Interviewer: The target is the Fido domain of the Drosophila erecta protein adenylyltransferase Fic: ITIKDILELHRRVMGHVDPIEGGEFRRNQVYVGGHIPPGPGDLALLMQRFERWLNSEHISTLHPVNYAALAHYKLVHIHPFIDGNGRTSRLLMNTLLMRAGYPPVIIPKQQRSKYYHFLKLANEGDIRPFVRFIAD

The starting nanobody, numbered sequentially rather than by an antibody scheme, is: QVQLVESGGGLVQAGGSLRLSCVVSGSNFDDYGKGWYRQAPGKQRELVAAILTNGKTFYVDSVKGRFTISKDNAKKTVYLQMNSLKPEDTADYFCNLRVRRDADDNVWGQGTQVTVSS

Predicted starting complex, target first:
């Protein structure tokens, strides 16, 4: 998986034009309700580090579900796009799951509170609940 | 269903002021971060100002000291006071809601045009 692949996933997620251009890193600052993500000047380095992690030898020691869930968390945490970060991260996760022979994960509406809560815990340093949520 | 309606845009001379309003319906107003973005033709949408869910405000450097974001919880309204306007502030301005979490998508308004003449 390369940065170019991630950009293509985002292009597919955004689909049409207005108002956000798909397939392109943000060049400007954004916000999330609870914090300010990395500045646009940091994105190239952060995404290069993420690409290296995605393709590192250490991922062969991870269960495929753990790997896919971590990929989702890391991408959404970098928050490289103006919009579509969640959808792109879920699409990446499901791509990795399917390559490993697992069915894709769809987060139903009634489980969204748990999903968001576990992502909050991952942002605070504990990824394990999020990994377990994706595994079931 | 969350809806955002912006108003207050228009034509103003450089050095002038405008106040944008954004009325939010269909949501728990307090649970969201509130922000304003702007987009000039041919440019990527850019953040202008935000109020985080903990009440902390954020401004991009290009507007610090000139723009003020505020809110009225009773009216479920977000404001952007724009002073000392410059021609480069000309853009469509979009109200935005954002939950605390990285994985949520944005909620956008339809936009209101601000034109600053030289």
């Amino acid at each position: 998986i390369t940065i170019k692949d991630i950009l293509e996933l985002h292009r597919r997620v955004m689909g049409h034009v207005d108002p956000i251009e798909g397939g392109e890193f943000r060049r400007n600052q954004v916000y999330v309700g609870g914090h300010i993500p990395p500045g646009p000047g940091d994105l190239a380095l952060l995404m290069q580090r993420f690409e290296r992690w995605l393709n590192s030898e250490h991922i062969s020691t991870l269960h495929p579900v753990n790997y896919a869930a971590l990929a989702h968390y890391k991408l959404v945490h970098i928050h490289p796009f103006i919009d579509g970060n969640g959808r792109t991260s879920r699409l990446l996760m499901n791509t990795l799951l399917m390559r490993a022979g697992y069915p894709p994960v769809i987060i139903p509406k009634q489980q969204r509170s748990k999903y968001y809560h576990f992502l909050k815990l991952a942002n605070e340093g504990d990824i394990r609940p999020f990994v377990r949520f994706i595994a079931d | 269903q969350v809806q955002l309606v912006e108003s207050g845009g228009g034509l103003v001379q450089a050095g002038g002021s405008l106040r944008l309003s954004c009325v939010v319906s269909g949501s728990n107003f307090d649970d969201y971060g509130k922000g304003w973005y702007r987009q000039a033709p041919g440019k990527q949408r850019e953040l202008v100002a935000a109020i985080l869910t903990n009440g902390k405000t954020f401004y991009v450097d290009s507007v610090k000291g000139r723009f003020t974001i505020s809110k009225d919880n009773a009216k479920k309204t977000v404001y952007l006071q724009m002073n000392s306007l410059k021609p480069e502030d000309t853009a469509d301005y979009f109200c935005n809601l954002r939950v605390r979490r990285d994985a949520d998508d944005n909620v956008w308004g339809q936009g209101t045009q601000v034109t600053v003449s030289s």

How does it sit?

Designer: Its framework and all three CDRs gather around the target loop carrying Y31 and G33, while CDR3 also reaches target D83, R87 and Y116. All structures and binding effects here are computed, and none has been measured.

Interviewer: What does D30N+D102E do in the first round?

Designer: Binder D30, in CDR1, has no stable contact; D102, in CDR3, hydrogen-bonds to target H35 and touches V76. The predicted effect is positive, making this the current lead. N30 stays uninvolved, while E102 bonds to target H35, H77 and N123. Glutamate's extra reach may explain the gain, though neither swap is isolated.

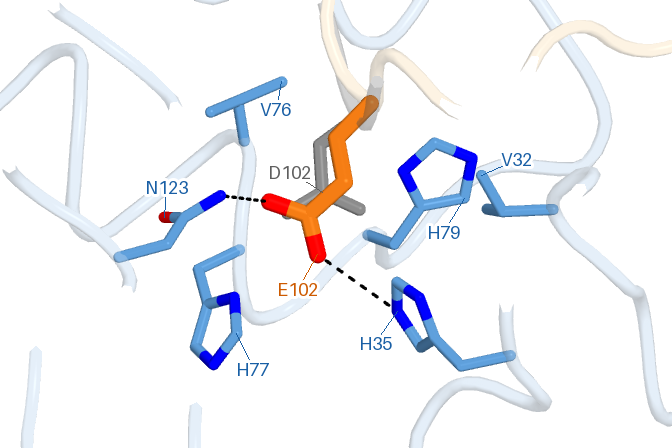
D102E near target H35, H77 and N123, with the old side chain gray, the new one orange and target residues blue. Here and below, any dashes link polar atoms that lie close in one sampled model; the text counts only contacts that most of the models share.

Interviewer: What about R101H?

Designer: Binder R101, in CDR3, rests against Y116 on a target helix. Histidine is predicted to be harmless but no improvement, so arginine stays. H101 still meets Y116, suggesting that either flat, polar group can lie against that ring.

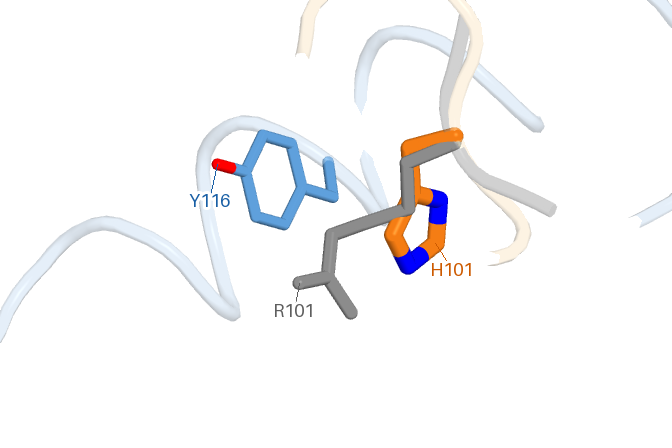
R101H beside target Y116.

Interviewer: And L52M, in CDR2?

Designer: The leucine touches target Y31, G33 and H35. Methionine scores about level with the current lead and is not kept. It trades target H35 for I36, apparently an even exchange of packing.

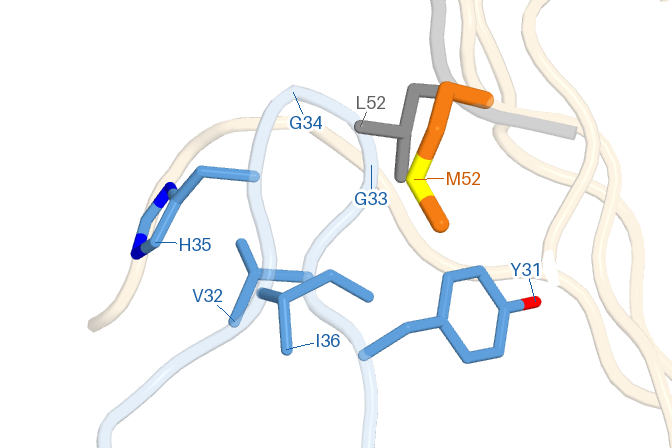
L52M beside the target loop from Y31 to I36.

Interviewer: How does G35L fare?

Designer: Binder G35, in CDR1, bonds through its backbone to target Y31. Leucine comes out far behind in the prediction and is dropped. No reliable binding pose emerges, perhaps because a side chain here takes space the tyrosine needs.

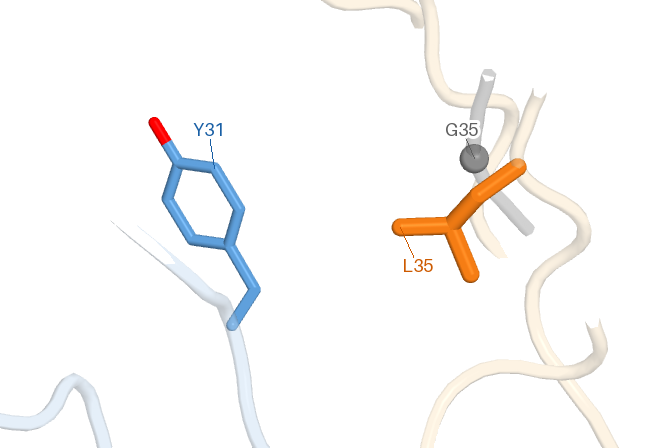
G35L beside target Y31.

Interviewer: What happens with G35R+D104E?

Designer: That alters the same glycine plus CDR3's D104, which touches and hydrogen-bonds to target Y116. The pair is expected to hurt badly, so it is discarded. Again the binder cannot be placed with confidence. Crowding at binder position 35 would fit both rounds, but D104E may contribute.

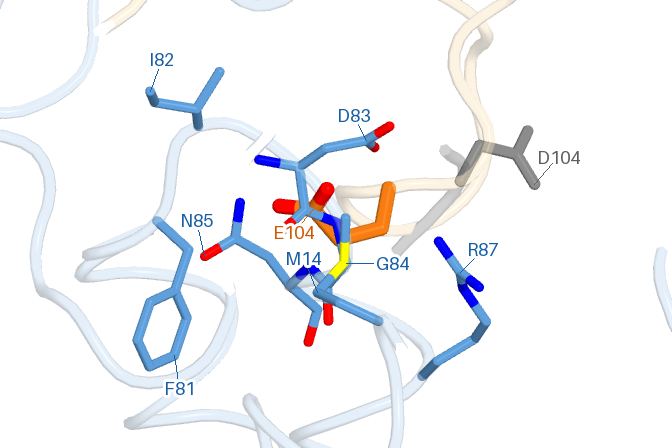
D104E, with the variant laid onto the earlier design's pose, near target I82, D83 and R87.

Interviewer: And R101I?

Designer: This replaces the arginine lying against target Y116. It scores below the current lead, which stands. Isoleucine touches target Y116 and L119, while binder W108 loses its packing against target I82. Since histidine is tolerated, a branched, nonpolar side chain may suit this spot poorly.

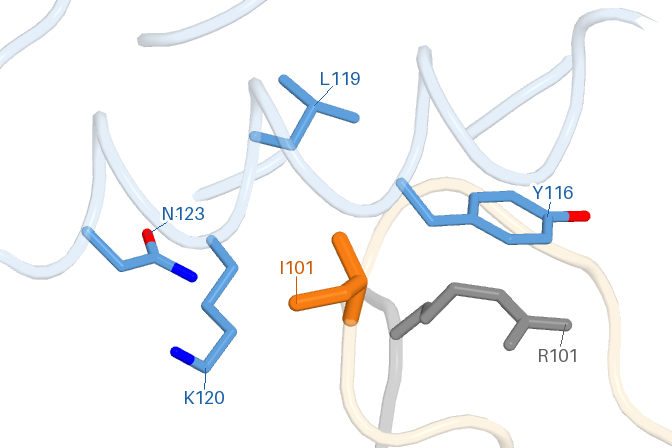
R101I near target Y116 and L119.

Interviewer: What does R98K do?

Designer: Binder R98, in CDR3, lies against target Y31 and V32. Lysine is predicted to be helpful and joins the current lead. It keeps both contacts and adds a backbone-to-backbone hydrogen bond with target G33, which binder R100 now touches too. The slimmer tip may let the backbones approach more closely.

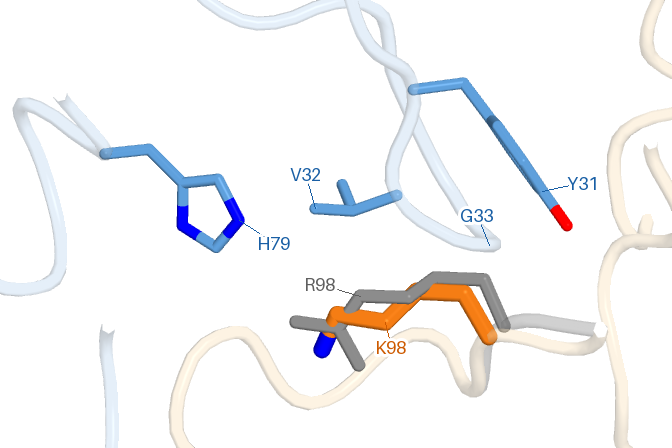
R98K near target Y31, V32 and G33.

Interviewer: How about N106R?

Designer: This CDR3 asparagine bonds to the backbone of target I82, and to D83 through both its own backbone and side chain. The predicted effect is strongly negative, so asparagine stays. Arginine reaches the backbone of target Y31 but loses the side-chain bond to D83, and framework contacts shift. A compact polar fit seems to matter more than opposite charge.

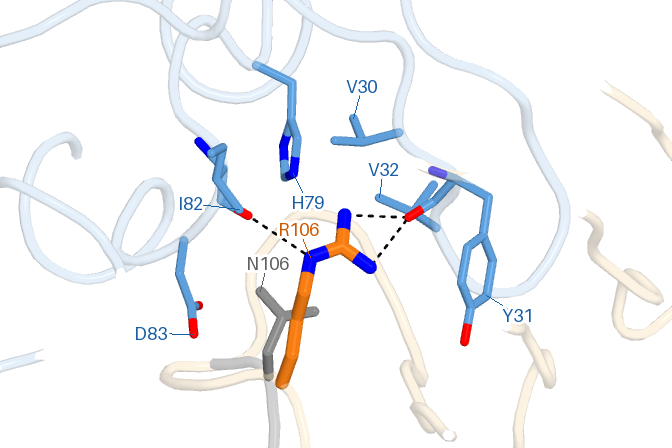
N106R near target Y31, I82 and D83.

Interviewer: And its neighbor, D105E?

Designer: Binder D105 forms a salt bridge with target R87, close to the like-charged D83. Glutamate scores far below the current lead and is rejected. It keeps the bridge and adds bonds to the target backbone at G84, G86 and R87, but binder K98 and R100 lose hold of target G33. The extra length may displace CDR3.

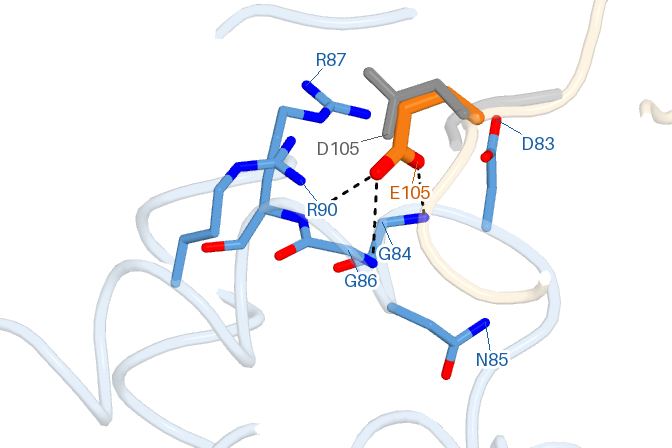
D105E near target D83, G84, G86 and R87.

Interviewer: What comes of R101L+E102D?

Designer: Binder R101 touches target Y116, and E102 both bonds to and presses against target H35 and H77. The pair is predicted to be very harmful, and neither is kept. Leucine spreads across target Y116, L119 and K120; aspartate retains the histidine bonds but packs against V76 instead. Lost polarity, shorter reach or both could be responsible.

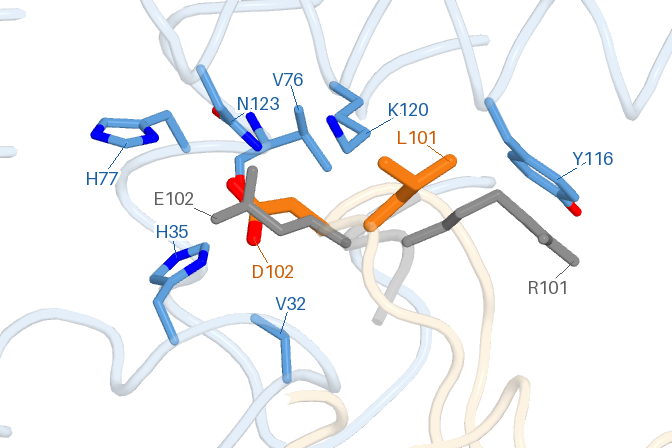
R101L+E102D near target H35, H77, Y116 and K120.

Interviewer: What about R101P?

Designer: Again the arginine beside target Y116 is replaced. Proline is expected to hurt severely, leaving the current lead unchanged. There is no trustworthy pose to interpret, though proline's ring might force an unsuitable bend in CDR3.

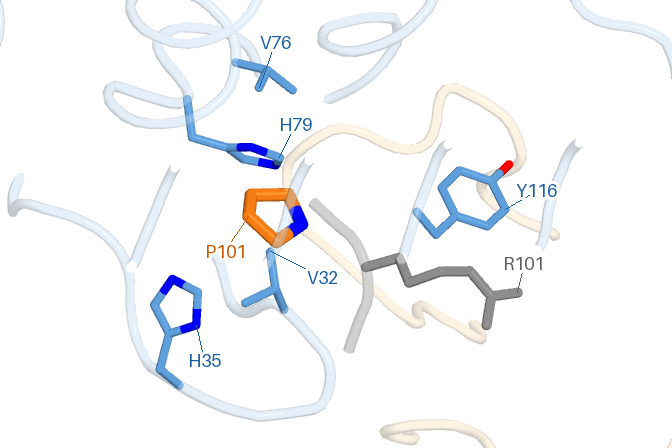
R101P, with the variant laid onto the earlier design's pose, near target H35, V76 and Y116.

Interviewer: And K34I+K98S?

Designer: Binder K34, in CDR1, only grazes target Y31; K98 contacts target Y31, V32 and G33. This variant falls far behind in the prediction and is set aside. I34 remains peripheral. Serine bonds to target G33 through its side chain instead of its backbone, and binder L52 and R100 lose packing there. That loop may be held more loosely, but the swaps' effects cannot be separated.

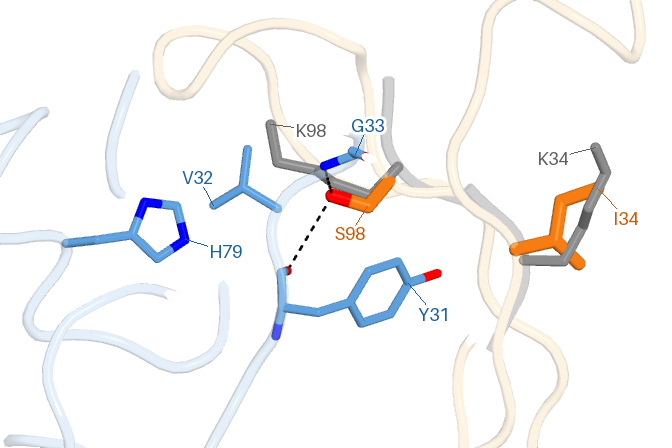
K34I+K98S near target Y31, V32 and G33.

Interviewer: How does G33R+L97I do?

Designer: The binder's own G33, in CDR1, makes a backbone bond to target Y31, which CDR3's L97 hardly brushes. The predicted effect is sharply negative, so both are dropped. No convincing pose results. Arginine might crowd the tyrosine or distort CDR1, although L97I could share the blame.

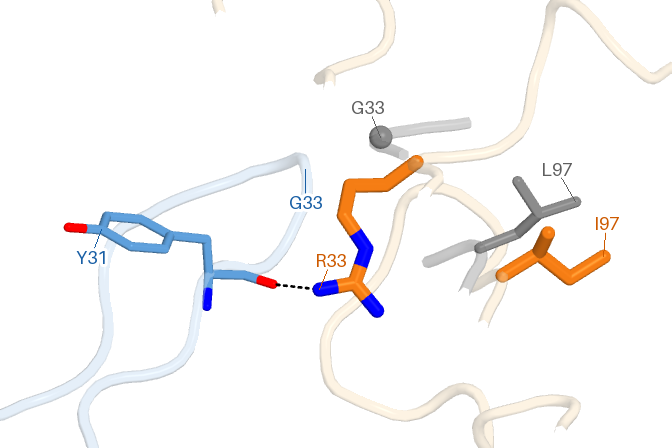
G33R+L97I near target Y31 and G33.

Interviewer: What about R100H+A103I?

Designer: In CDR3, R100 touches target G33 and G34, while A103 touches target Y115 and bonds through its backbone to R90. Together the swaps score far below the current lead and are not adopted. Isoleucine adds target V76, but histidine has no lasting contact, and binder K98 loses its bond to target G33. Losing that grip may explain the drop.

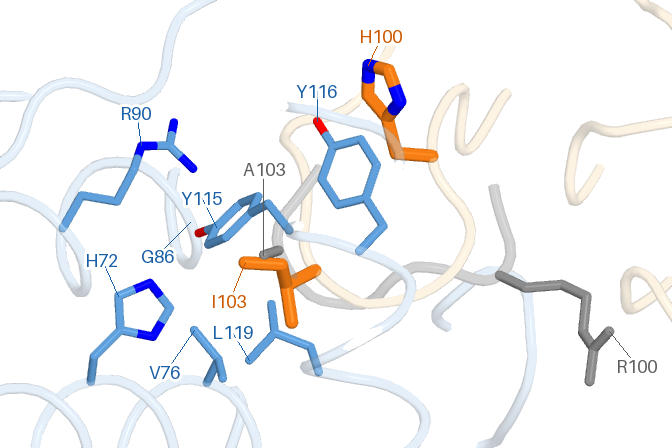
R100H+A103I near target V76, R90 and Y115.

Interviewer: And A103I alone?

Designer: It replaces the same alanine beside target Y115 and R90. This comes out ahead in the prediction and becomes the current lead. Isoleucine keeps the R90 bond and nestles against target V76, Y115 and Y116, probably filling hydrophobic space. Binder R101 gains target R112 and S113, though D104 lets go of Y116. This points to R100H as the liability in the previous round.

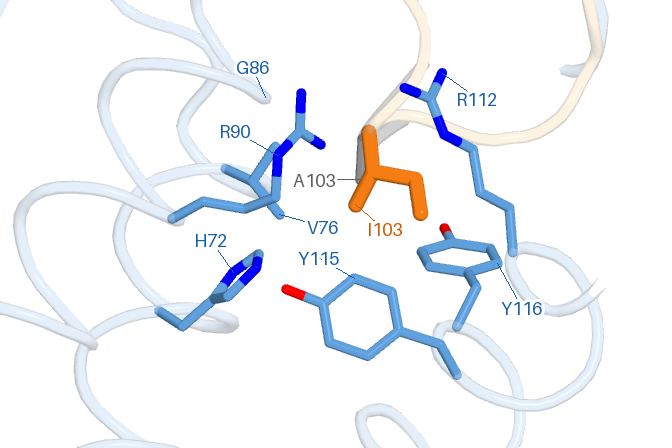
A103I near target V76, R90, Y115 and Y116.

Interviewer: Which design is best overall?

Designer: D30N+R98K+D102E+A103I scores far above the start, with a confidently modelled interface: QVQLVESGGGLVQAGGSLRLSCVVSGSNFNDYGKGWYRQAPGKQRELVAAILTNGKTFYVDSVKGRFTISKDNAKKTVYLQMNSLKPEDTADYFCNLKVRREIDDNVWGQGTQVTVSS

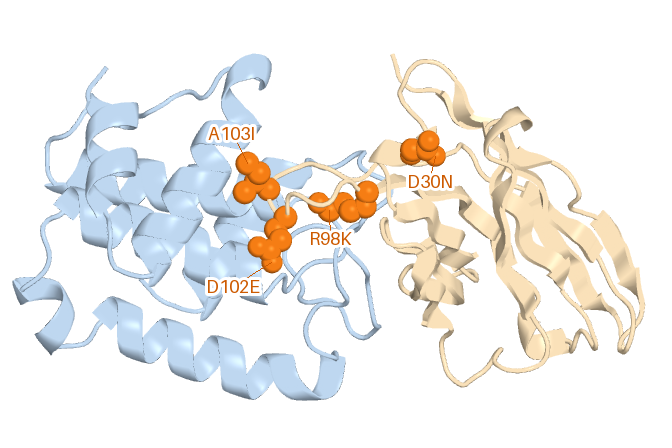
The final complex, with the target pale blue, the binder pale orange and side chains that differ from the start as orange spheres.

Interviewer: So what does this target want from a binder?

Designer: The predictions favor a close fit around target Y31, supplied by binder G33, G35, Y37, L47 and N96, and backbone pairing with target G33 through binder T53, K98 and V99. Along CDR3 they favor lysine at 98, probably arginine at 100, arginine or histidine at 101, probably glutamate at 102 for the target's histidines, and hydrophobic isoleucine at 103. Short, polar D105 and N106 suit target R87 and D83.

They disfavor bulk at those binder glycines, especially 35, isoleucine or proline at 101, and longer side chains at 105 and 106. Added contacts seem to help only when the existing hold on the target's loops survives.